Engineer: The target is an ArsR family transcriptional regulator: MSEWQSKSCEGSASTPISADGVDGLRKLVLRTLNDNQLLVLKELANNDQSLTSLLHRLSRENEIPLSTLKLNARILRDLGLISYGSIRDRRPARLERLGVFVQRLLWGESERASLELVYQS

The starting binder is a nanobody, with each chain numbered sequentially: QGQLVESGGGLVQPGGSLRLSCADAGDPSGIFSKAWYRQAPGKERELVARINIIGSADYADFVKGRFTISRDNAKSTLYLQMNSLKPEDTAMYYCARASSHDNEVTYWGQGTRVTVSA

Predicted complex (target, then binder):
Amino acid sequence: MSEWQSKSCEGSASTPISADGVDGLRKLVLRTLNDNQLLVLKELANNDQSLTSLLHRLSRENEIPLSTLKLNARILRDLGLISYGSIRDRRPARLERLGVFVQRLLWGESERASLELVYQS
Amino acid sequence: QGQLVESGGGLVQPGGSLRLSCADAGDPSGIFSKAWYRQAPGKERELVARINIIGSADYADFVKGRFTISRDNAKSTLYLQMNSLKPEDTAMYYCARASSHDNEVTYWGQGTRVTVSA
């Protein structure tokens, strides 16, 4: 008998994060991402444009300097939340897997349903 | 524009109710925190209630159960339901748009006046 396993391990593989844990994760994300990062992240959910095209539209619509949006998009990329092309590789800006999780955490249809993406292969 | 437009203020008797509204055309994506502040004559502006993008609300101690903040992101509108109003609630009430990151106010509305007459 293992002395370090005093609690039951049966079924622990299927245990979801509690409602308090999900709420705590939401609060952590909101404390971490600024408003411009939230804007870019939300608008990428169904994007098929390059980063440059998206940010020009957001800059006009929200009256935010383009340079500010470019800086914050780079921060999101460095965090692993989004990807985008370069001058030599012009592809659409996209949410990465972690970015999809965060987007669903904040704006998803079901407040409880999306955490399975974190635990899947 | 990005302006906040409050409405719903007025004169009400003690114990009465009012519902304040605030349209925020400057947050069509619904990514900002929102708040109500108030300022009585000769006093500093003080937080009444705030609500984040996921609907979690905080209230000042003096509110305790009398007011309810809510938001309707589809209409880009913030509400404050005020019940059991007291003369000390007489103030100019301001809608505020705030950063979700730190709740720092980035835009203020013009205010709507609430008068609770004894």
């Amino acid at each position: 008998m293992s002395e370090w396993q005093s609690k039951s391990c049966e079924g622990s593989a299927s245990t979801p994060i509690s409602a308090d844990g999900v709420d705590g994760l939401r609060k952590l994300v909101l404390r971490t991402l600024n408003d411009n990062q939230l804007l870019v992240l939300k608008e990428l959910a169904n994007n098929d444009q390059s980063l440059t095209s998206l940010l020009h539209r957001l800059s006009r619509e929200n009256e935010i300097p383009l340079s500010t949006l470019k800086l914050n998009a780079r921060i999101l990329r460095d965090l692993g939340l989004i990807s985008y092309g370069s001058i030599r590789d012009r592809r659409p800006a996209r949410l990465e897997r972690l970015g999809v999780f965060v987007q669903r955490l904040l704006w998803g249809e079901s407040e409880r349903a999306s955490l399975e993406l974190v635990y899947q292969s | 524009q990005g302006q906040l437009v409050e409405s719903g203020g007025g004169l009400v008797q003690p114990g009465g109710s009012l519902r304040l509204s605030c349209a925020d055309a400057g947050d069509p994506s619904g990514i900002f925190s929102k708040a109500w502040y108030r300022q009585a004559p000769g006093k500093e502006r003080e937080l009444v209630a705030r609500i984040n993008i996921i609907g979690s609300a905080d209230y000042a101690d003096f509110v305790k159960g009398r007011f309810t903040i809510s938001r309707d992101n589809a209409k880009s509108t913030l509400y404050l339901q005020m019940n059991s109003l007291k003369p000390e609630d007489t103030a100019m009430y301001y809608c505020a748009r705030a950063s979700s990151h730190d709740n720092e106010v980035t835009y203020w509305g013009q205010g709507t006046r609430v008068t609770v007459s004894a």

Analyst: All structures and binding outcomes here are computational estimates, and none has been measured.

Engineer: Would ordering the binder with S99L and H101F give me a better one?

Analyst: No, a worse one is predicted. The binder's Ser99 hydrogen-bonds to target Asp35, while its His101 bonds to the target's Arg31 backbone and rests against Asn34. Neither new side chain can make those bonds, which may be why no reliable pose emerges.

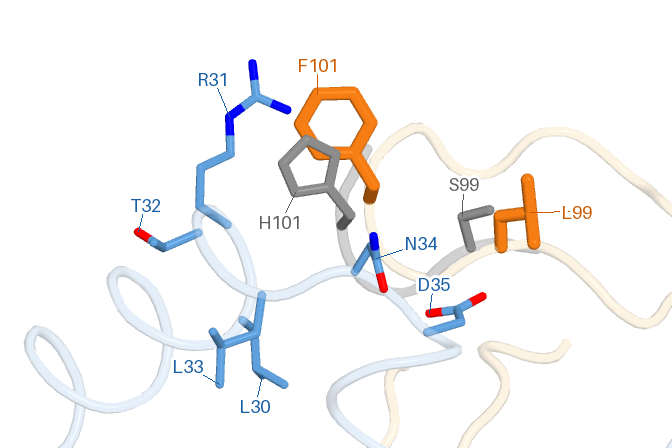
S99L and H101F near target Arg31, Asn34 and Asp35, with old side chains gray, new ones orange and target residues blue. Here and below, any dashes link polar atoms that lie close in one sampled model; a bond that most other predictions lack is treated as absent in the text.

Engineer: Would I53A with H101F strengthen the grip?

Analyst: No, the predicted grip weakens. Binder Ile53 lies against target Leu30 and Trp107. Alanine offers less nonpolar surface, and phenylalanine again lacks histidine's hydrogen bonding. The variant's placement is uncertain, and either edit could be responsible.

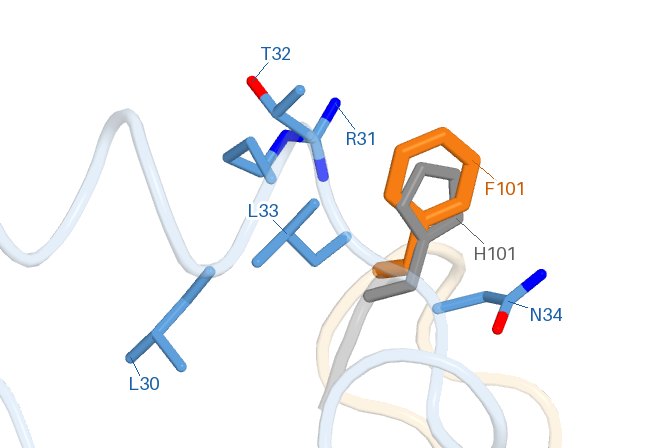
H101F near target Arg31 and Asn34, overlaid on the earlier design's pose.

Engineer: So if I introduce S99N and H101R, does binding go down?

Analyst: Yes, it is predicted to drop, with no dependable pose. Both replacements are polar but longer, so the bonds to target Asp35 and Arg31 may depend on reach as well as polarity. The start remains the running best.

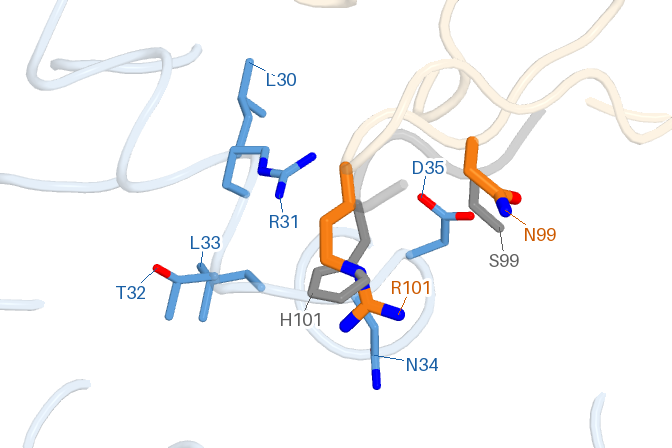
S99N and H101R beside target Arg31, Asn34 and Asp35.

Engineer: I'm tempted to drop G30L with D102T from the panel. Would I miss a better binder?

Analyst: Yes, keep it; it is predicted to bind better. In the binder's CDR1 loop, Gly30 only grazes target Trp107, whereas the new leucine hydrogen-bonds to it through its own backbone, perhaps because the loop is less flexible. Binder Asp102 brushes target Arg31; the threonine makes no lasting contact, but binder His101 now packs against that arginine. Both edits enter the running best, with their shares unresolved.

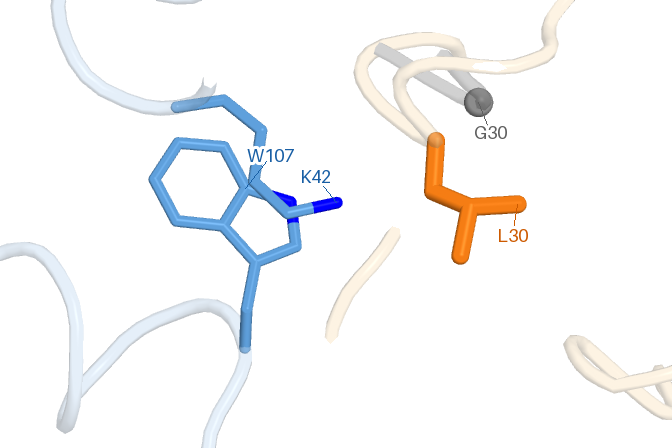
G30L beside target Lys42 and Trp107.

Engineer: Is it true that L30G with H101Q would leave binding unaffected?

Analyst: No, predicted binding falls sharply, with no reliable pose. This step removes the leucine bonded to target Trp107 and the histidine now bonded to the backbone of target Leu30 and Arg31. Glycine may loosen the loop, and glutamine may not pack like a ring.

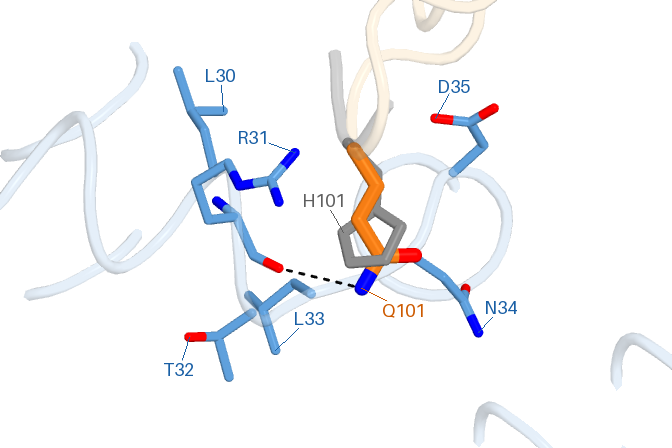
H101Q beside target Leu30, Arg31 and Asn34.

Engineer: Would ordering S99T with S100N improve on what I have now?

Analyst: No, it is predicted to be much worse. Both serines, in the binder's CDR3 loop, hydrogen-bond to target Asp35, the second through its backbone. Larger side chains could crowd that arrangement, though the pose is too uncertain to show it.

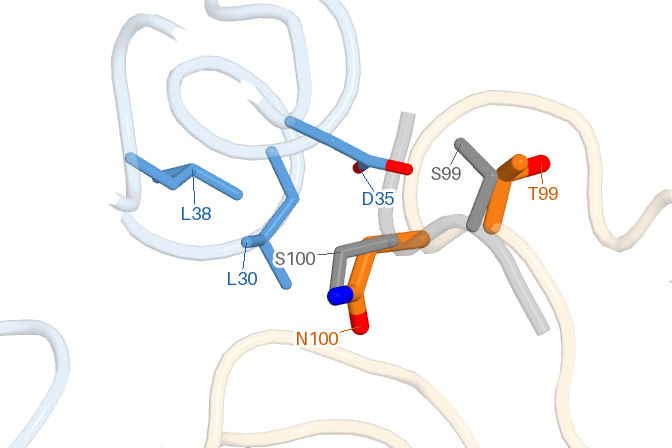
S99T and S100N near target Leu30, Asp35 and Leu38.

Engineer: Would I54M with T102S tighten the hold on the target?

Analyst: No, the modelled hold is far weaker. Binder Ile54 rests on target Arg26 and Leu106, while binder Thr102 has no stable partner. That hints that flexible methionine fits poorly, but the edits come together and the new contacts are unresolved.

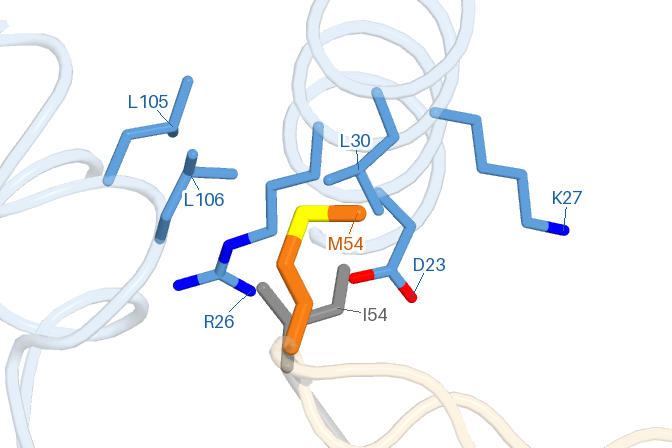
I54M near target Arg26 and Leu106, overlaid on the earlier design's pose.

Engineer: If I introduce N52D and I54N, does binding go down?

Analyst: No, predicted binding rises greatly. In the binder's CDR2 loop, Asn52 lies against target Leu30; the negatively charged aspartate instead forms a salt bridge with target Arg26. Binder Asn54 keeps isoleucine's contact with that arginine but leaves target Leu106. Binder Ile53 also leaves target Leu30, and binder Ser100 loses its bond to target Asp35. The charge pairing plausibly outweighs these losses, and both edits join the running best.

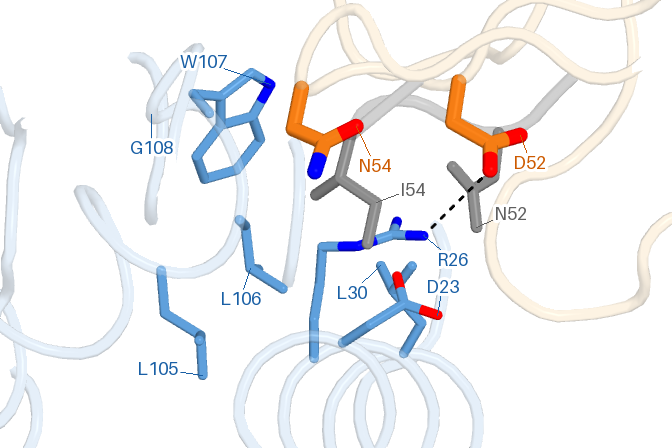
N52D and I54N near target Arg26, Leu30 and Leu106.

Engineer: Would dropping S29G with N103R mean missing a better binder?

Analyst: No, drop it; computed binding declines steeply, with no settled pose. Binder Ser29 hydrogen-bonds to target Glu43 and, through its backbone, to target Lys42. Glycine removes the hydroxyl. Binder Asn103 skims target Arg31, so an arginine there might also meet repulsion.

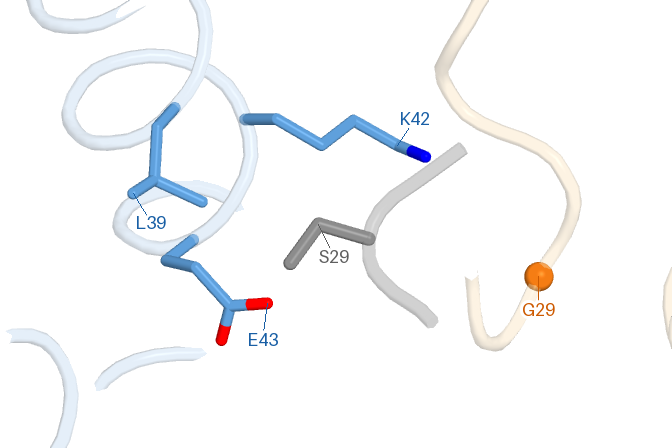
S29G near target Lys42 and Glu43, overlaid on the earlier design's pose.

Engineer: Is it true that I31F with I53M would leave binding unchanged?

Analyst: No, a large drop is predicted. Binder Ile31 nestles against the target's helical Leu38, Leu39 and Lys42, and binder Ile53 against target Leu106 and Trp107. Both replacements are hydrophobic, yet no clear pose emerges, suggesting that shape matters in at least one spot.

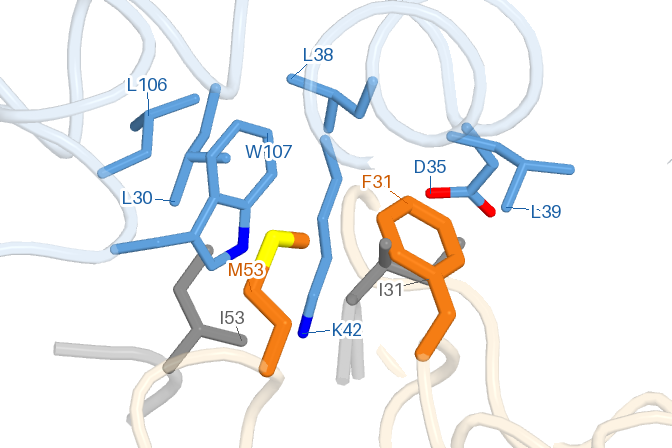
I31F and I53M near target Leu38, Leu39, Lys42, Leu106 and Trp107.

Engineer: Would ordering F32Y with N54I give me a better binder?

Analyst: No, a far worse one is expected. Binder Phe32 hardly reaches target Asp35, while tyrosine packs against it. The binder also regains Ile53's contact with target Leu30 and Ser100's bond to target Asp35. Isoleucine at 54 touches target Arg26 as asparagine does, but binder Asp52 loses its salt bridge, which seems to matter more than those gains.

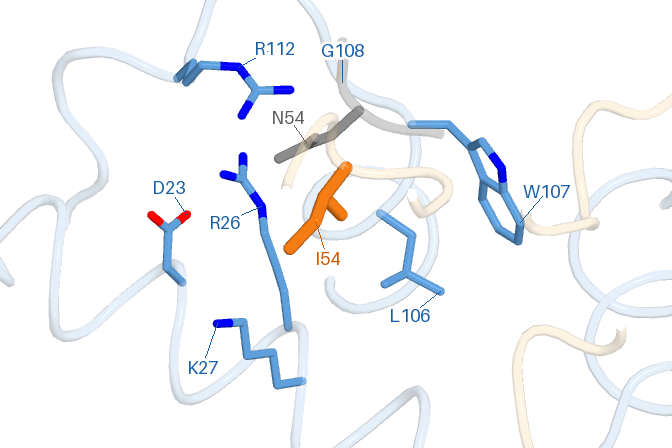
N54I near target Arg26 and Leu106.

Engineer: Would N54E with T102E strengthen the grip?

Analyst: No, the predicted grip is much weaker. Binder Asn54 sits against target Arg26, and binder Thr102 just grazes target Arg31. Glutamates might seem suited to those arginines, but the variant has no reliable pose, and the contacts don't explain why.

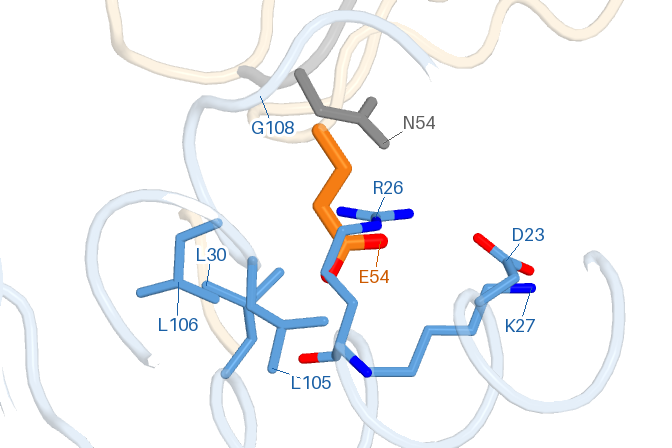
N54E near target Asp23, Arg26 and Lys27, overlaid on the earlier design's pose.

Engineer: So with F32N and N54L, does binding go down?

Analyst: Yes, it falls a long way in the prediction, leaving the placement uncertain. The binder loses an aromatic ring that skims target Asp35 and a polar amide against target Arg26. Leucine may be a poor neighbor for the salt bridge, though its effect isn't isolated.

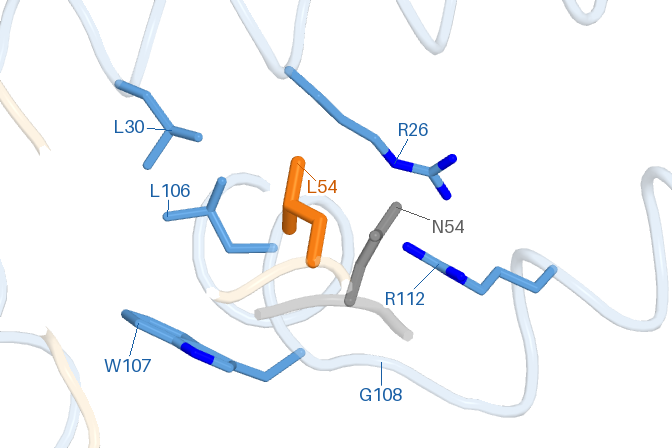
N54L near target Arg26, Leu30 and Leu106.

Engineer: I'm tempted to skip N54I with H101R. Would I miss a better binder?

Analyst: No, skip it; predicted binding declines heavily. Binder His101 hydrogen-bonds with target Leu30, Arg31 and Leu33 and packs against Arg31, Leu33 and Asn34, whereas arginine merely rests on target Arg31 and Thr32. Isoleucine at 54 reaches target Leu30 and Leu106 as well as Arg26, and binder Phe32 and Ile53 gain packing, but the salt bridge disappears again. Extra packing apparently cannot replace those polar bonds.

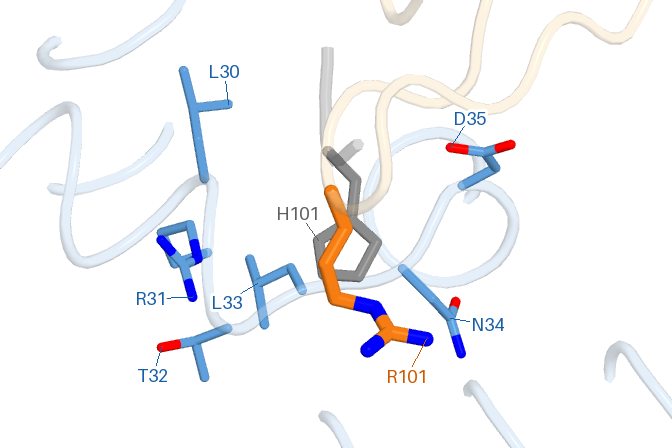
H101R beside target Arg31, Thr32, Leu33 and Asn34.

Engineer: Is it true that I31V with F32M would leave binding unaffected?

Analyst: No, modelled binding drops greatly. Valine shortens the side chain lying on target Leu38, Leu39 and Lys42, and methionine replaces the ring near target Asp35. Looser packing on that helix is plausible, but there is no trustworthy pose to confirm it.

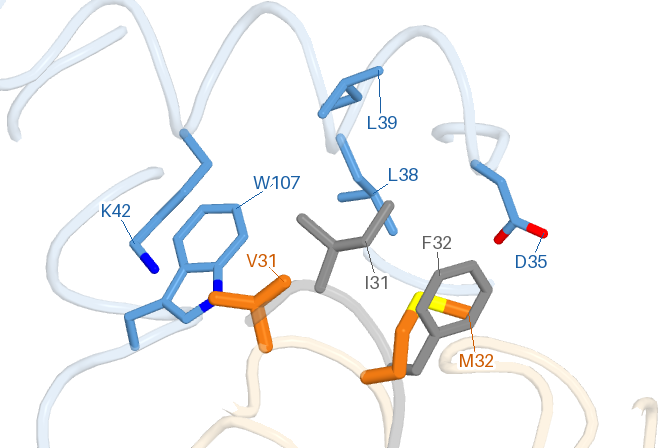
I31V and F32M near target Asp35, Leu38, Leu39 and Lys42, overlaid on the earlier design's pose.

Engineer: Would ordering S29E with I53M improve on the running best?

Analyst: No, it is predicted to be far worse, with its placement unresolved. Glutamate puts a negative charge where serine bonds to target Lys42 and Glu43, and the latter may repel it. Methionine may also fit target Leu106 and Trp107 less snugly than branched isoleucine.

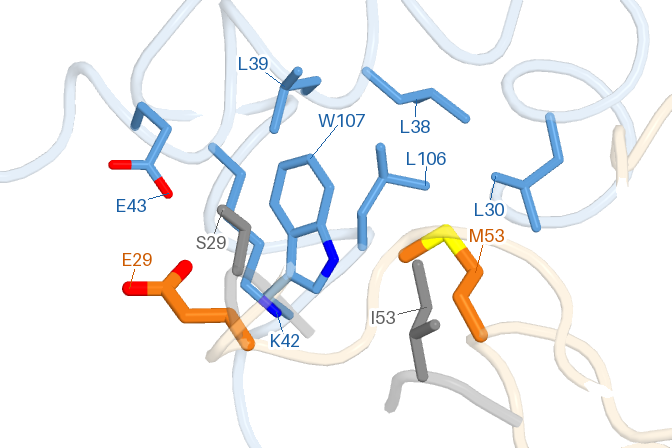
S29E and I53M near target Lys42, Glu43, Leu106 and Trp107.

Engineer: Would D52T with S100E strengthen the hold?

Analyst: No, the computed hold weakens sharply, and no clear pose remains. Threonine lacks the charge for aspartate's salt bridge to target Arg26. Binder Ser100 now rests on target Leu30, and glutamate there could be too large or too near target Asp35.

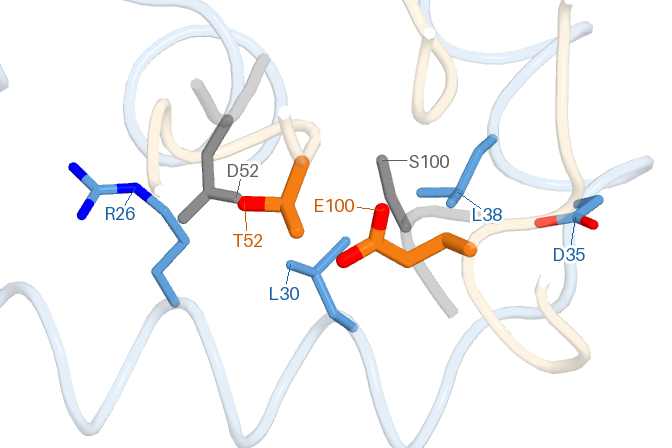
D52T and S100E near target Arg26, Leu30 and Asp35.

Engineer: If I introduce D52E and I53T, does binding go down?

Analyst: Yes, a steep fall is predicted, without a dependable pose. Glutamate keeps the charge, but its extra length may misalign it with target Arg26. Threonine offers less nonpolar surface to target Leu106 and Trp107. Either could account for the loss.

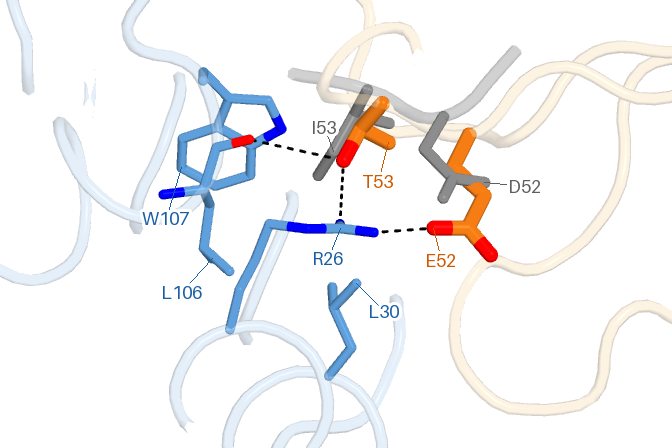
D52E and I53T near target Arg26, Leu106 and Trp107.

Engineer: Which design is best overall?

Analyst: The one carrying G30L, N52D, I54N and D102T. It is predicted to bind far better than the start, with moderate confidence in its interface: QGQLVESGGGLVQPGGSLRLSCADAGDPSLIFSKAWYRQAPGKERELVARIDINGSADYADFVKGRFTISRDNAKSTLYLQMNSLKPEDTAMYYCARASSHTNEVTYWGQGTRVTVSA

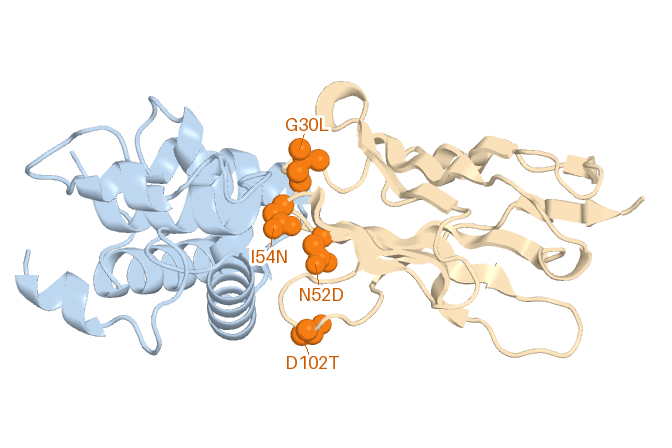
The whole final complex, with the target pale blue, the binder pale orange and side chains that differ from the start as orange spheres.

Engineer: What does this target want from a binder?

Analyst: Every step pairs two edits, so preferences at single positions are inferences. In CDR1, the predictions favor a small hydrogen-bonding serine at 29 for target Lys42 and Glu43, leucine at 30 with its backbone bonded to target Trp107, and isoleucine at 31 against target Leu38, Leu39 and Lys42.

In CDR2, they favor aspartate at 52 paired with target Arg26, branched hydrophobic isoleucine at 53 on target Leu106 and Trp107, and neutral, polar asparagine at 54. In CDR3, they favor small serines at 99 and 100, meeting target Asp35 and Leu30, and histidine at 101, which both packs and hydrogen-bonds along the target from Leu30 to Asn34.

They disfavor hydrophobic replacements for asparagine at 54, added bulk at 99 and 100, replacing the histidine, and reshaping either isoleucine. Every variant with an added glutamate also fares worse, even near an arginine, as do those that gain packing at the expense of the salt bridge to target Arg26.